# Designing a minibinder against a phage head-tail joining protein

The surface that the binder covers on this target, a phage head-tail joining protein from Paracoccaceae, takes in an N-terminal helix, several neighbouring strands, and a loop leading into another helix. The binder, a 91-residue miniprotein, meets it mainly with a β-sheet and a helix of its own.

Target sequence: MGLREIATRLIGTHGRAVTVQREPPGTPDGYGGVNPGTWTDYPATAATTLFDEELAAIAGGLMEAGDLRLCVAAEGLAITPEVGDRVVAEGETYRVIRVTTHGTDGSAAYYELQVRRDPVA

Starting binder sequence: SIVLEIDLELNGVKMNAIFMEEGTLFLDIIDKNGKPYLMVMKVKSIDEAVEKIRKIFYKVVAVNNGKKELSEEEKKEIDKQIEESKKEYNQ

Co-folded model of the target and the binder:
């Protein structure tokens, strides 16, 4: 059983359905400007995770801060997450601020994201 | 491929640790109240993986039971479980 299969299983067991959102490039408006694109939804499965040195934070640290660390299964996700994408989880919208791809043989098994709650408008 | 899988349980806390050939260590932790946690890290060897498993499980058990540190008897029991799991998996 390979890394992708184990990651998919564990993220599925500990995680929940989330939505990764991407704003596509705008389209030309015919006057030298662009029409902004519409955010596109991509379903995914993600689990919150901790760094190995932060066990003391289990009781209230990272889980309650504005930034979260997510492991997102690559299986079933149609895009590779990028900085500037959004993640919608349990009714809260987050912005992706960092992405690390984990995998073998040039293929992704899971993505490690650092996400931050969107600013209030 | 999985290279090592260790199962630990003490004082209501459980851990299933899976170490992958490419160097990923997954820690599936269930605390005394049944809440699940996932930890994921890169380690370079089975020995490093075992040390991480031991250190983290010691800490999780202590915190979950309102202690600063485990007794020597508790540590010996955890170490025994680790060594038994290592021997079973080391085929």
């Amino acid at each position: 059983m390979g890394l992708r299969e184990i990651a998919t299983r564990l993220i599925g067991t500990h995680g929940r359905a989330v939505t990764v959102q991407r704003e596509p490039p705008g389209t030309p408006d015919g006057y030298g400007g662009v029409n902004p694109g519409t955010w596109t939804d991509y379903p995914a499965t993600a689990a919150t995770t901790l760094f190995d040195e932060e066990l003391a934070a289990i009781a209230g640290g990272l889980m309650e801060a504005g930034d979260l660390r997510l492991c997102v299964a690559a299986e079933g996700l149609a895009i590779t997450p990028e900085v500037g994408d959004r993640v919608v989880a349990e009714g809260e919208t987050y912005r992706v601020i960092r992405v690390t791809t984990h995998g073998t043989d040039g293929s992704a098994a899971y993505y490690e994201l650092q996400v931050r709650r969107d600013p209030v408008a | 491929s999985i290279v090592l899988e260790i199962d630990l349980e003490l004082n209501g806390v459980k851990m299933n640790a899976i170490f992958m050939e490419e160097g990923t260590l997954f820690l599936d932790i269930i605390d005394k109240n049944g809440k699940p946690y996932l930890m994921v890290m890169k380690v370079k060897s089975i020995d490093e993986a075992v040390e991480k498993i031991r250190k983290i499980f010691y800490k999780v058990v202590a915190v979950n039971n309102g202690k600063k540190e485990l007794s020597e008897e508790e540590k010996k029991e955890i170490d025994k479980q680790i060594e038994e799991s290592k021997k079973e998996y080391n085929q």

Each candidate is made from the best design so far and compared with it. All structures and changes in binding described here are computed, not measured.

## 1. S1M, M39N and V40T

With S1M, M39N and V40T, the binder far outperforms the starting design in silico. On its fourth strand, Met39 lay against the target's Leu50, Asp52 and Leu55; Asn39 instead meets Thr49 and Leu50 and hydrogen-bonds to the Leu50 backbone. Thr40 gives up valine's contact with target Cys71 but adds a hydrogen bond to target Tyr110. The new Met1 forms a backbone hydrogen bond with the target's own Met1, where serine only brushed the surface.

These bonds plausibly outweigh a lost salt bridge between binder Lys52 and target Asp52, though no single mutation can take the credit. All three are carried forward.

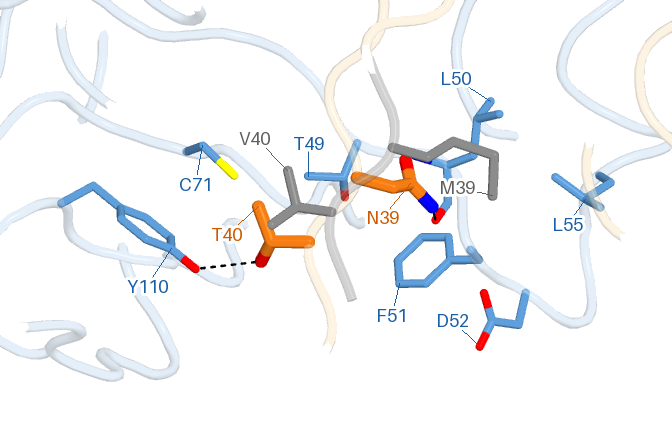
M39N and V40T near target Thr49, Leu50, Asp52 and Tyr110, with old side chains in gray, new ones in orange and target residues in blue. In every panel, a dashed line is a polar contact in that particular model; only those that persist from model to model count as bonds in the text.

## 2. E22D

E22D is predicted to bind more weakly. Glu22, in a binder loop, rests against target Leu3, whereas aspartate only grazes Leu3 and Thr104. The charge is unchanged, so the likely cause is the shorter reach. Glutamate stays.

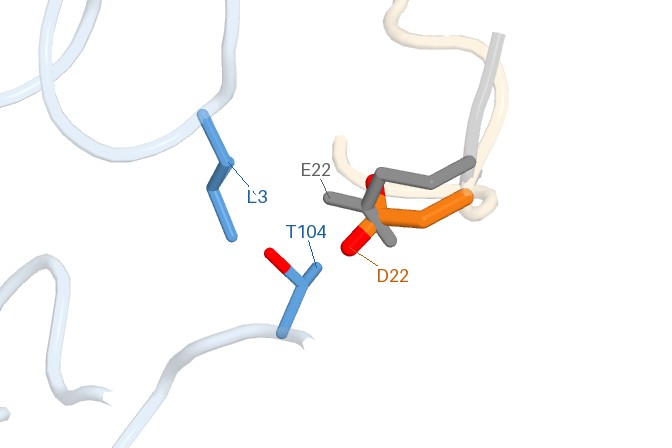
E22D beside target Leu3 and Thr104.

## 3. I30Y

The I30Y candidate is inferior by the score and is dropped. Ile30, on the binder's third strand, touches target His14. Tyrosine keeps that contact and adds a hydrogen bond, so the contacts do not explain the loss.

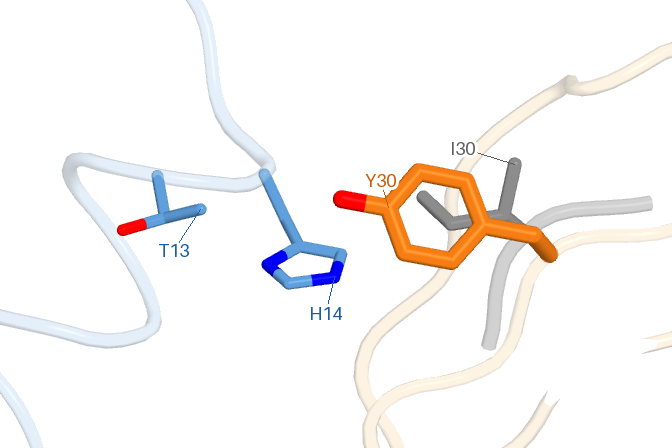
I30Y with target Thr13 and His14.

## 4. L38I

L38I brings a predicted loss. Leu38, on the binder's fourth strand, contacts target Leu10, Ala47 and Cys71. Isoleucine preserves the backbone hydrogen bond to target Thr48 but trades Cys71 for Ile11. Branching closer to the backbone may suit this hydrophobic patch less well, and leucine is retained.

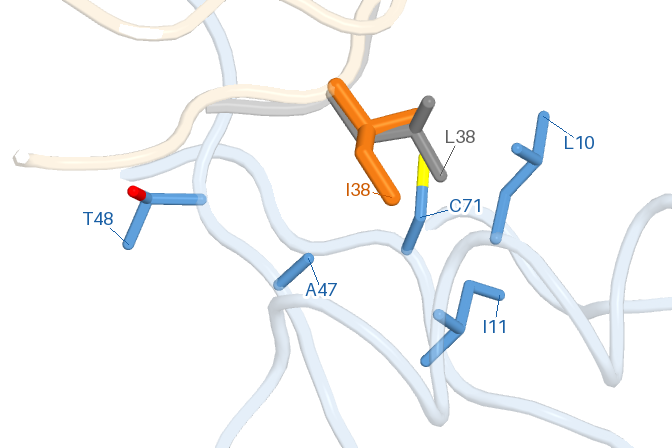
L38I among target Leu10, Ile11, Ala47, Thr48 and Cys71.

## 5. F26L, D28E and N39P

Combining F26L, D28E and N39P gives a large predicted loss. Phe26, on the binder's third strand, spans target Leu3, Ile6, Ala7, Leu10 and Tyr110; leucine reaches only Leu3 and Leu10. Glu28 keeps aspartate's hydrogen bond to target His14 but leaves Leu10. Pro39 loses the bond to the target's Leu50 backbone and makes little contact. Any of these could contribute, and none is kept.

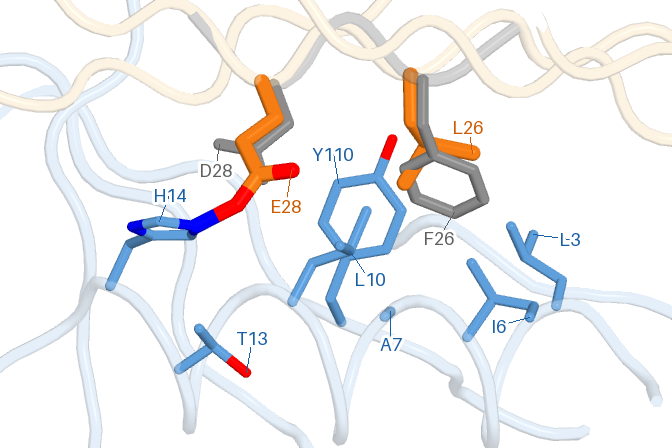
F26L and D28E facing target Leu3, Ile6, Ala7, Leu10, His14 and Tyr110.

## 6. N64H

N64H leaves predicted binding essentially unchanged. Asn64, in the binder's first helix, has no consistent contact with the target, and histidine only skims target Leu50. The position seems peripheral, and asparagine remains.

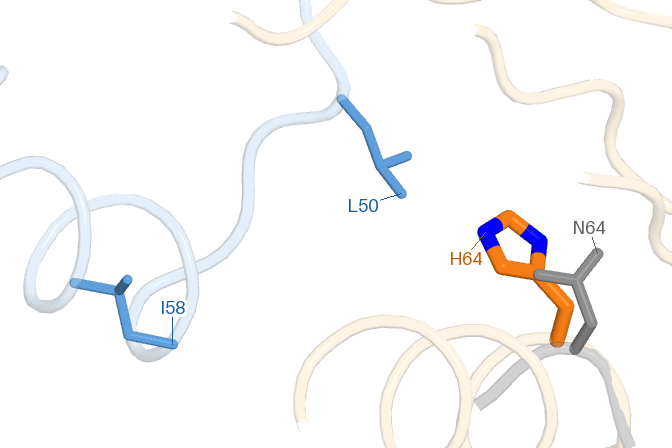
N64H near target Leu50 and Ile58.

## 7. K59Y

The K59Y candidate is predicted to bind more tightly. Lys59, in the same binder helix, touched only target Leu55. Tyrosine lies across Asp52, Glu54 and Leu55 and hydrogen-bonds to Asp52, while binder Ile56 also gains contact with Leu55. A broad ring with a polar tip appears well matched to this partly hydrophobic, partly acidic surface. This becomes the best design so far.

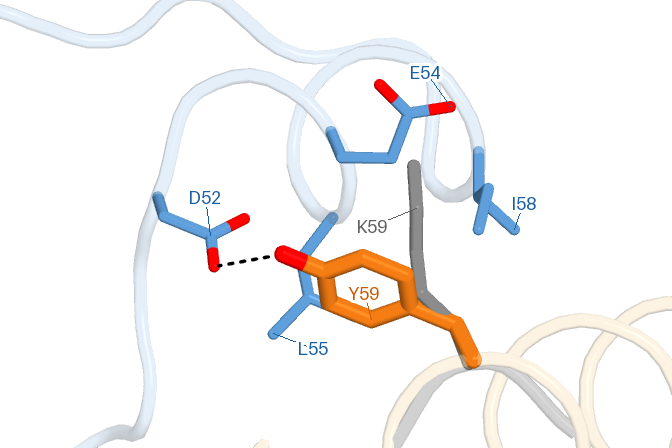
K59Y against target Asp52, Glu54 and Leu55.

## 8. M20Q

M20Q underperforms by a wide margin in silico and is rejected. Met20, on the binder's second strand, nestles against target Gly2, Leu3 and Ile6. With glutamine, the binder cannot be placed reliably on the target. The two side chains are similar in length, which suggests that the polar amide is unwelcome on this nonpolar patch.

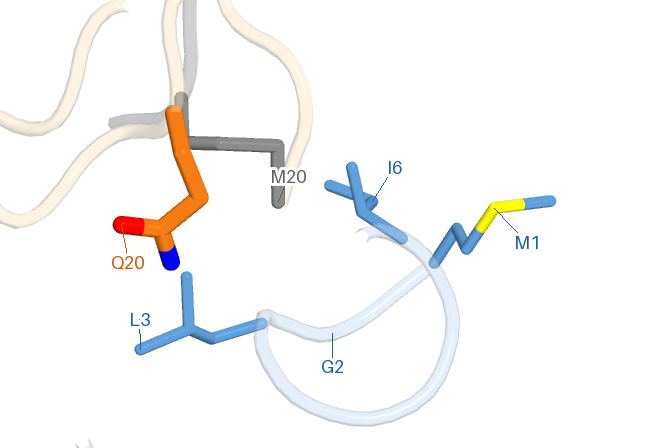
M20Q beside target Met1, Gly2, Leu3 and Ile6.

## 9. F26L, D28E and Y59K

Together, F26L, D28E and Y59K are far inferior by the score. The modelled complex is too uncertain to give new contacts. The candidate removes both the ring that covers the target's N-terminal helix and the ring that meets target Asp52 and Leu55, and it lengthens the partner of target His14. It is discarded with the blame undivided.

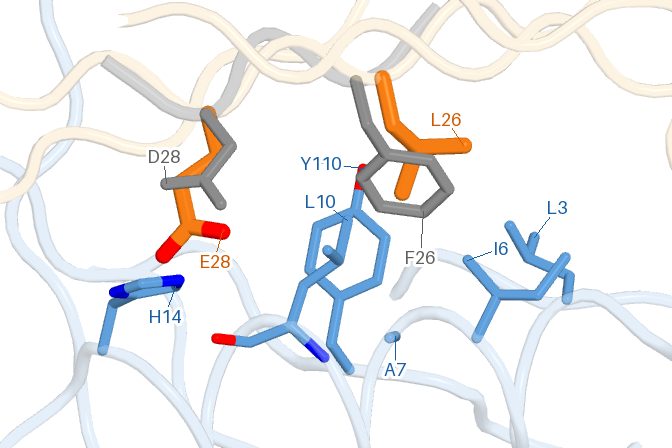
F26L and D28E with target Leu3, Ile6, Ala7, Leu10, His14 and Tyr110.

## 10. F26L

On its own, F26L is predicted to bind much more weakly. Leucine still touches target Leu3, Ile6 and Leu10, but no longer Ala7 or Tyr110. Binder Glu22 also loses target Leu3, and binder Leu38 loses its backbone hydrogen bond to target Thr49. The full span of phenylalanine evidently matters, and it stays. This mutation alone could account for much of the loss in candidates 5 and 9.

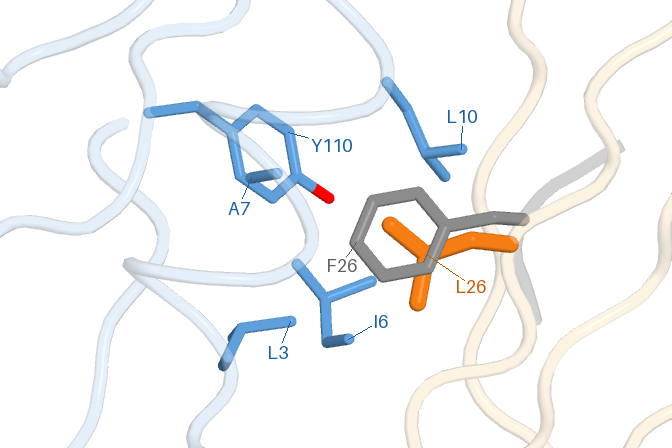
F26L among target Leu3, Ile6, Ala7, Leu10 and Tyr110.

## 11. E22K, Y37H and K42M

A large predicted loss follows E22K, Y37H and K42M. Lys22 leaves target Leu3 and scarcely reaches Thr104. Tyr37, on the binder's fourth strand, lay along target Thr48, Thr49 and Leu50, but histidine keeps only Leu50. Met42 gives up lysine's faint contact with target His102. Binder Leu38 and Asn39 also lose their hold on target Thr49, suggesting a looser strand. The set is not adopted.

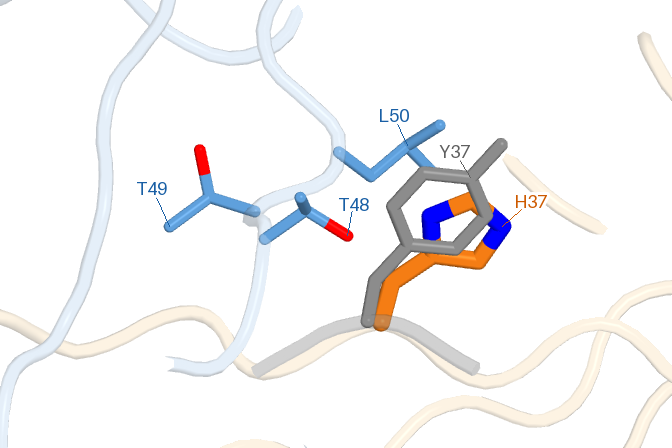
Y37H alongside target Thr48, Thr49 and Leu50.

## 12. M1P, M20R and K52A

The candidate with M1P, M20R and K52A falls far behind in silico and is set aside. It yields no trustworthy binding arrangement, so only the former contacts offer clues. Proline constrains the backbone that bonded to target Met1, and alanine cannot make Lys52's hydrogen bond to the backbone of target Ile58. Arginine puts a charge where even glutamine was poorly tolerated.

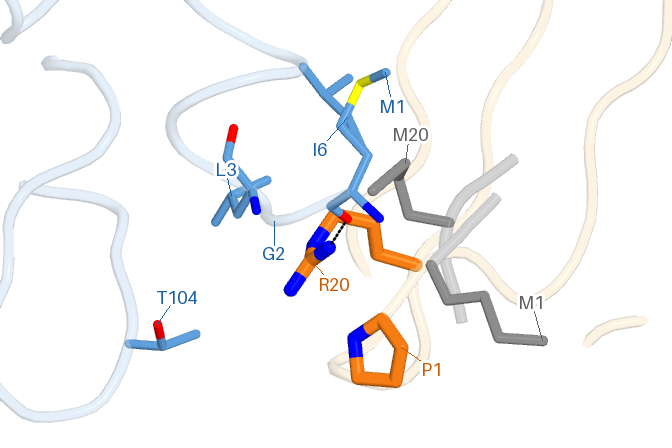
M20R and M1P near target Met1, Gly2, Leu3 and Ile6.

## 13. E22L, Y37F and Y59I

With E22L, Y37F and Y59I, predicted binding is much weaker, and the binder's placement is again uncertain. Isoleucine lacks the ring and hydroxyl with which Tyr59 engaged target Asp52. Leucine removes the charge beside target Leu3 and Thr104, and phenylalanine removes the hydroxyl from the ring along target Thr48 to Leu50. Their effects cannot be separated, and none is carried forward.

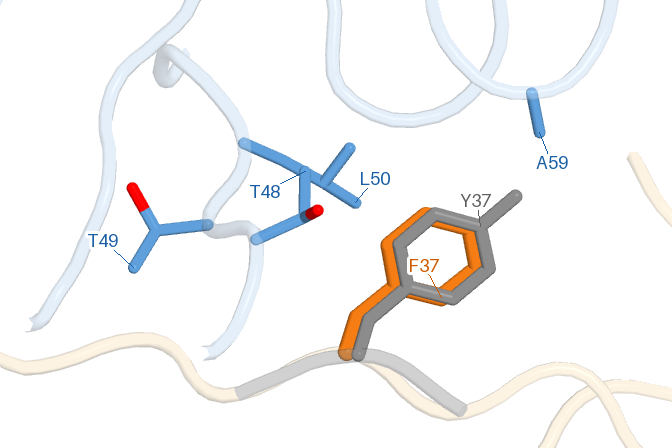
Y37F with target Thr48, Thr49 and Leu50.

## 14. T40I

T40I is far inferior by the score. Isoleucine touches target Cys71 and Tyr110, as the original valine did, and gains a backbone hydrogen bond to target Arg69. However, threonine's hydrogen bond to Tyr110 disappears, as do binder Phe26's contact with that ring and the bond between the two Met1 residues. The site seems to prefer a small side chain with a hydroxyl, so threonine stays.

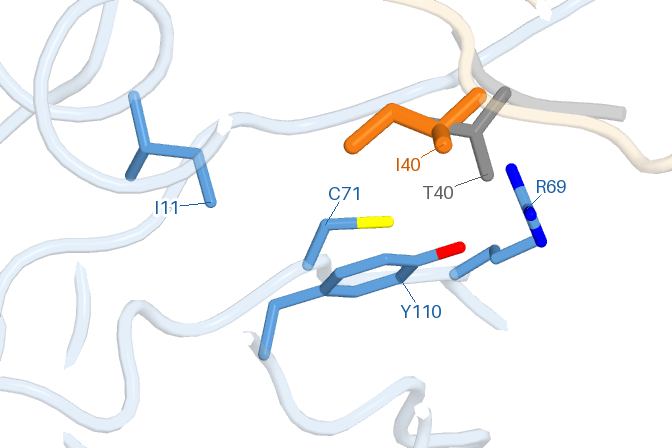
T40I among target Ile11, Arg69, Cys71 and Tyr110.

## 15. T24I, N39L and M41K

The combination of T24I, N39L and M41K underperforms badly in silico. Ile24 touches target Leu3 just as threonine did. Leu39 keeps contact with target Leu50 but loses Thr49 and the hydrogen bond. Lys41 exchanges methionine's contact with target Ala59 for a salt bridge to Asp52, while binder Lys52 and Ile56 both lose target Ile58. The salt bridge apparently cannot compensate, and the candidate is dropped.

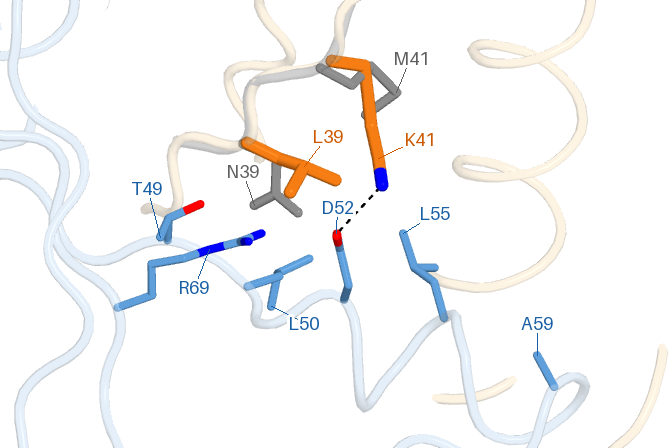
N39L and M41K near target Thr49, Leu50, Asp52 and Ala59.

## 16. Y37H

Y37H alone gives a predicted loss and is not kept. As in candidate 11, the smaller ring holds target Leu50 but lets go of Thr48 and Thr49, which probably explains the result. The loss is milder here, suggesting that E22K, K42M or both added to the earlier one.

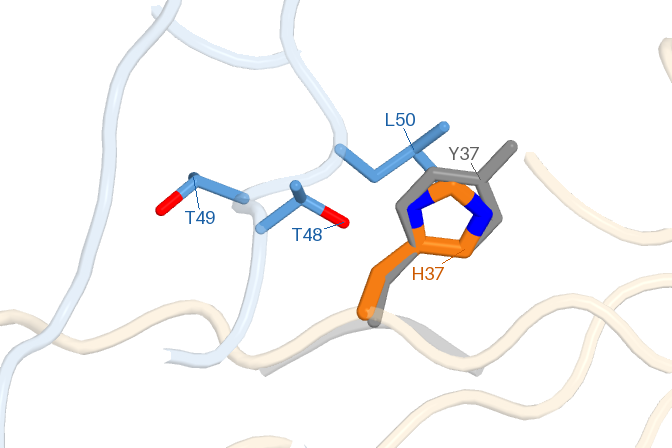
Y37H next to target Thr48, Thr49 and Leu50.

## 17. N39E

The N39E candidate is predicted to bind far more weakly. Glutamate still hydrogen-bonds to the target's Leu50 backbone and adds a salt bridge to Arg69, but it leaves Thr49. Around it, binder Tyr37 loses target Thr48, Leu38 loses its bond to target Thr49, and Val60 loses target Leu50. The longer, charged side chain seems to disturb its neighbours' fit, so asparagine remains.

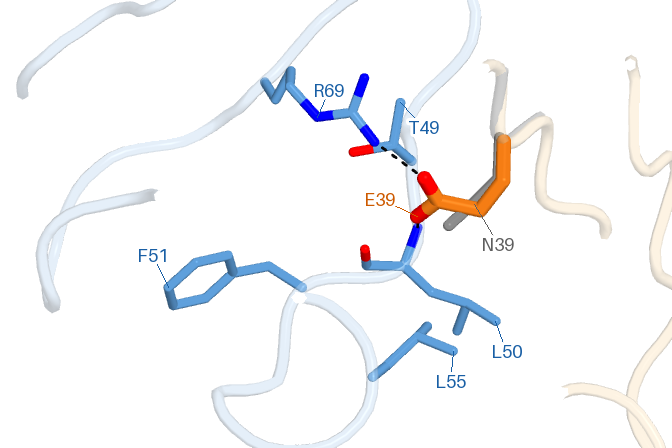
N39E with target Thr49, Leu50 and Arg69.

## 18. F26M, D28N and Y37H

F26M, D28N and Y37H produce a large predicted loss, with no dependable model of the complex. Methionine replaces the broad ring on the target's N-terminal helix, asparagine neutralizes the partner of target His14, and Y37H is already unfavorable alone. The candidate is discarded, leaving the effect of D28N itself unknown.

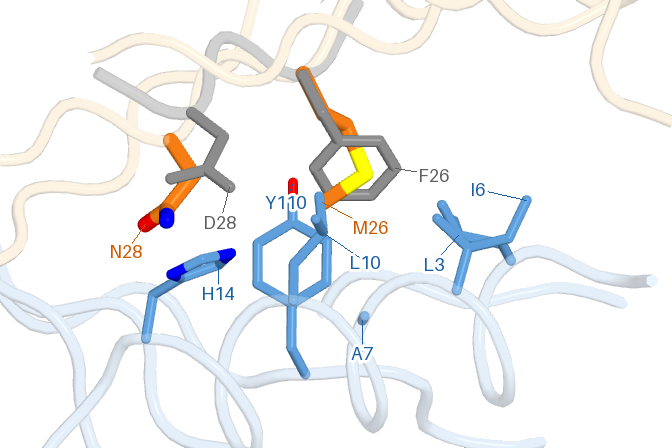
F26M and D28N facing target Leu3, Ile6, Ala7, Leu10, His14 and Tyr110.

## 19. Y37E, N39Y and K52F

The Y37E, N39Y and K52F candidate is greatly inferior by the score. Glu37 keeps only target Leu50. Tyr39 touches target Thr49 and Phe51 but forfeits the hydrogen bond to Leu50, and Phe52 makes no lasting contact in place of lysine's bond to target Ile58. Binder Ile56 and Val60 lose contacts too, so the losses probably accumulate across strand and helix. None of the three is kept.

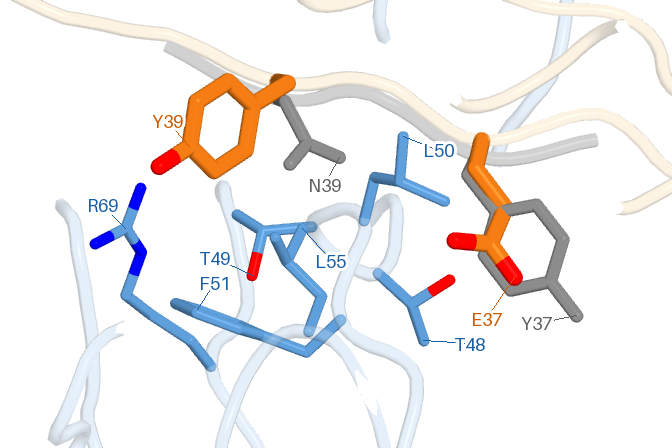
N39Y and Y37E near target Thr48, Thr49, Leu50 and Phe51.

## The final design and what the target favors

Candidate 7, carrying S1M, M39N, V40T and K59Y, is the best overall. It far outperforms the starting design in silico, and its interface is predicted with confidence.

Final binder sequence: MIVLEIDLELNGVKMNAIFMEEGTLFLDIIDKNGKPYLNTMKVKSIDEAVEKIRKIFYYVVAVNNGKKELSEEEKKEIDKQIEESKKEYNQ

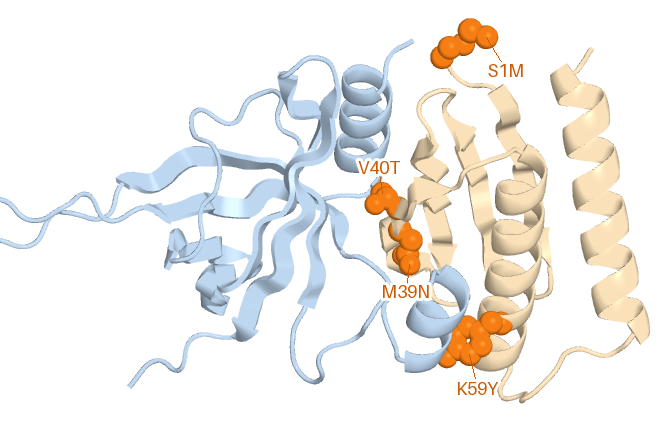
The final complex, with the target in pale blue, the binder in pale orange and side chains that differ from the start as orange spheres.

Against the target's N-terminal helix, the predictions favor nonpolar coverage: methionine at binder position 20 and a full aromatic ring at 26, reaching across to target Tyr110. At the margins, they prefer glutamate to aspartate at 22 and isoleucine to tyrosine at 30. Binder Asp28 hydrogen-bonds to target His14, although it is never varied alone.

Along target Thr48 to Leu50, they favor a close-fitting binder strand, with tyrosine at 37, leucine at 38 and a compact, neutral asparagine at 39. Threonine at 40 supplies a hydroxyl for target Tyr110. On the binder's helix, tyrosine at 59 suits target Asp52 and Leu55.

The predictions weigh against smaller side chains at 26 and 37, polar ones at 20, and isoleucine at 38 or 40. They also caution against adding a hydrogen bond or salt bridge for its own sake, especially when the surrounding contacts are lost in exchange.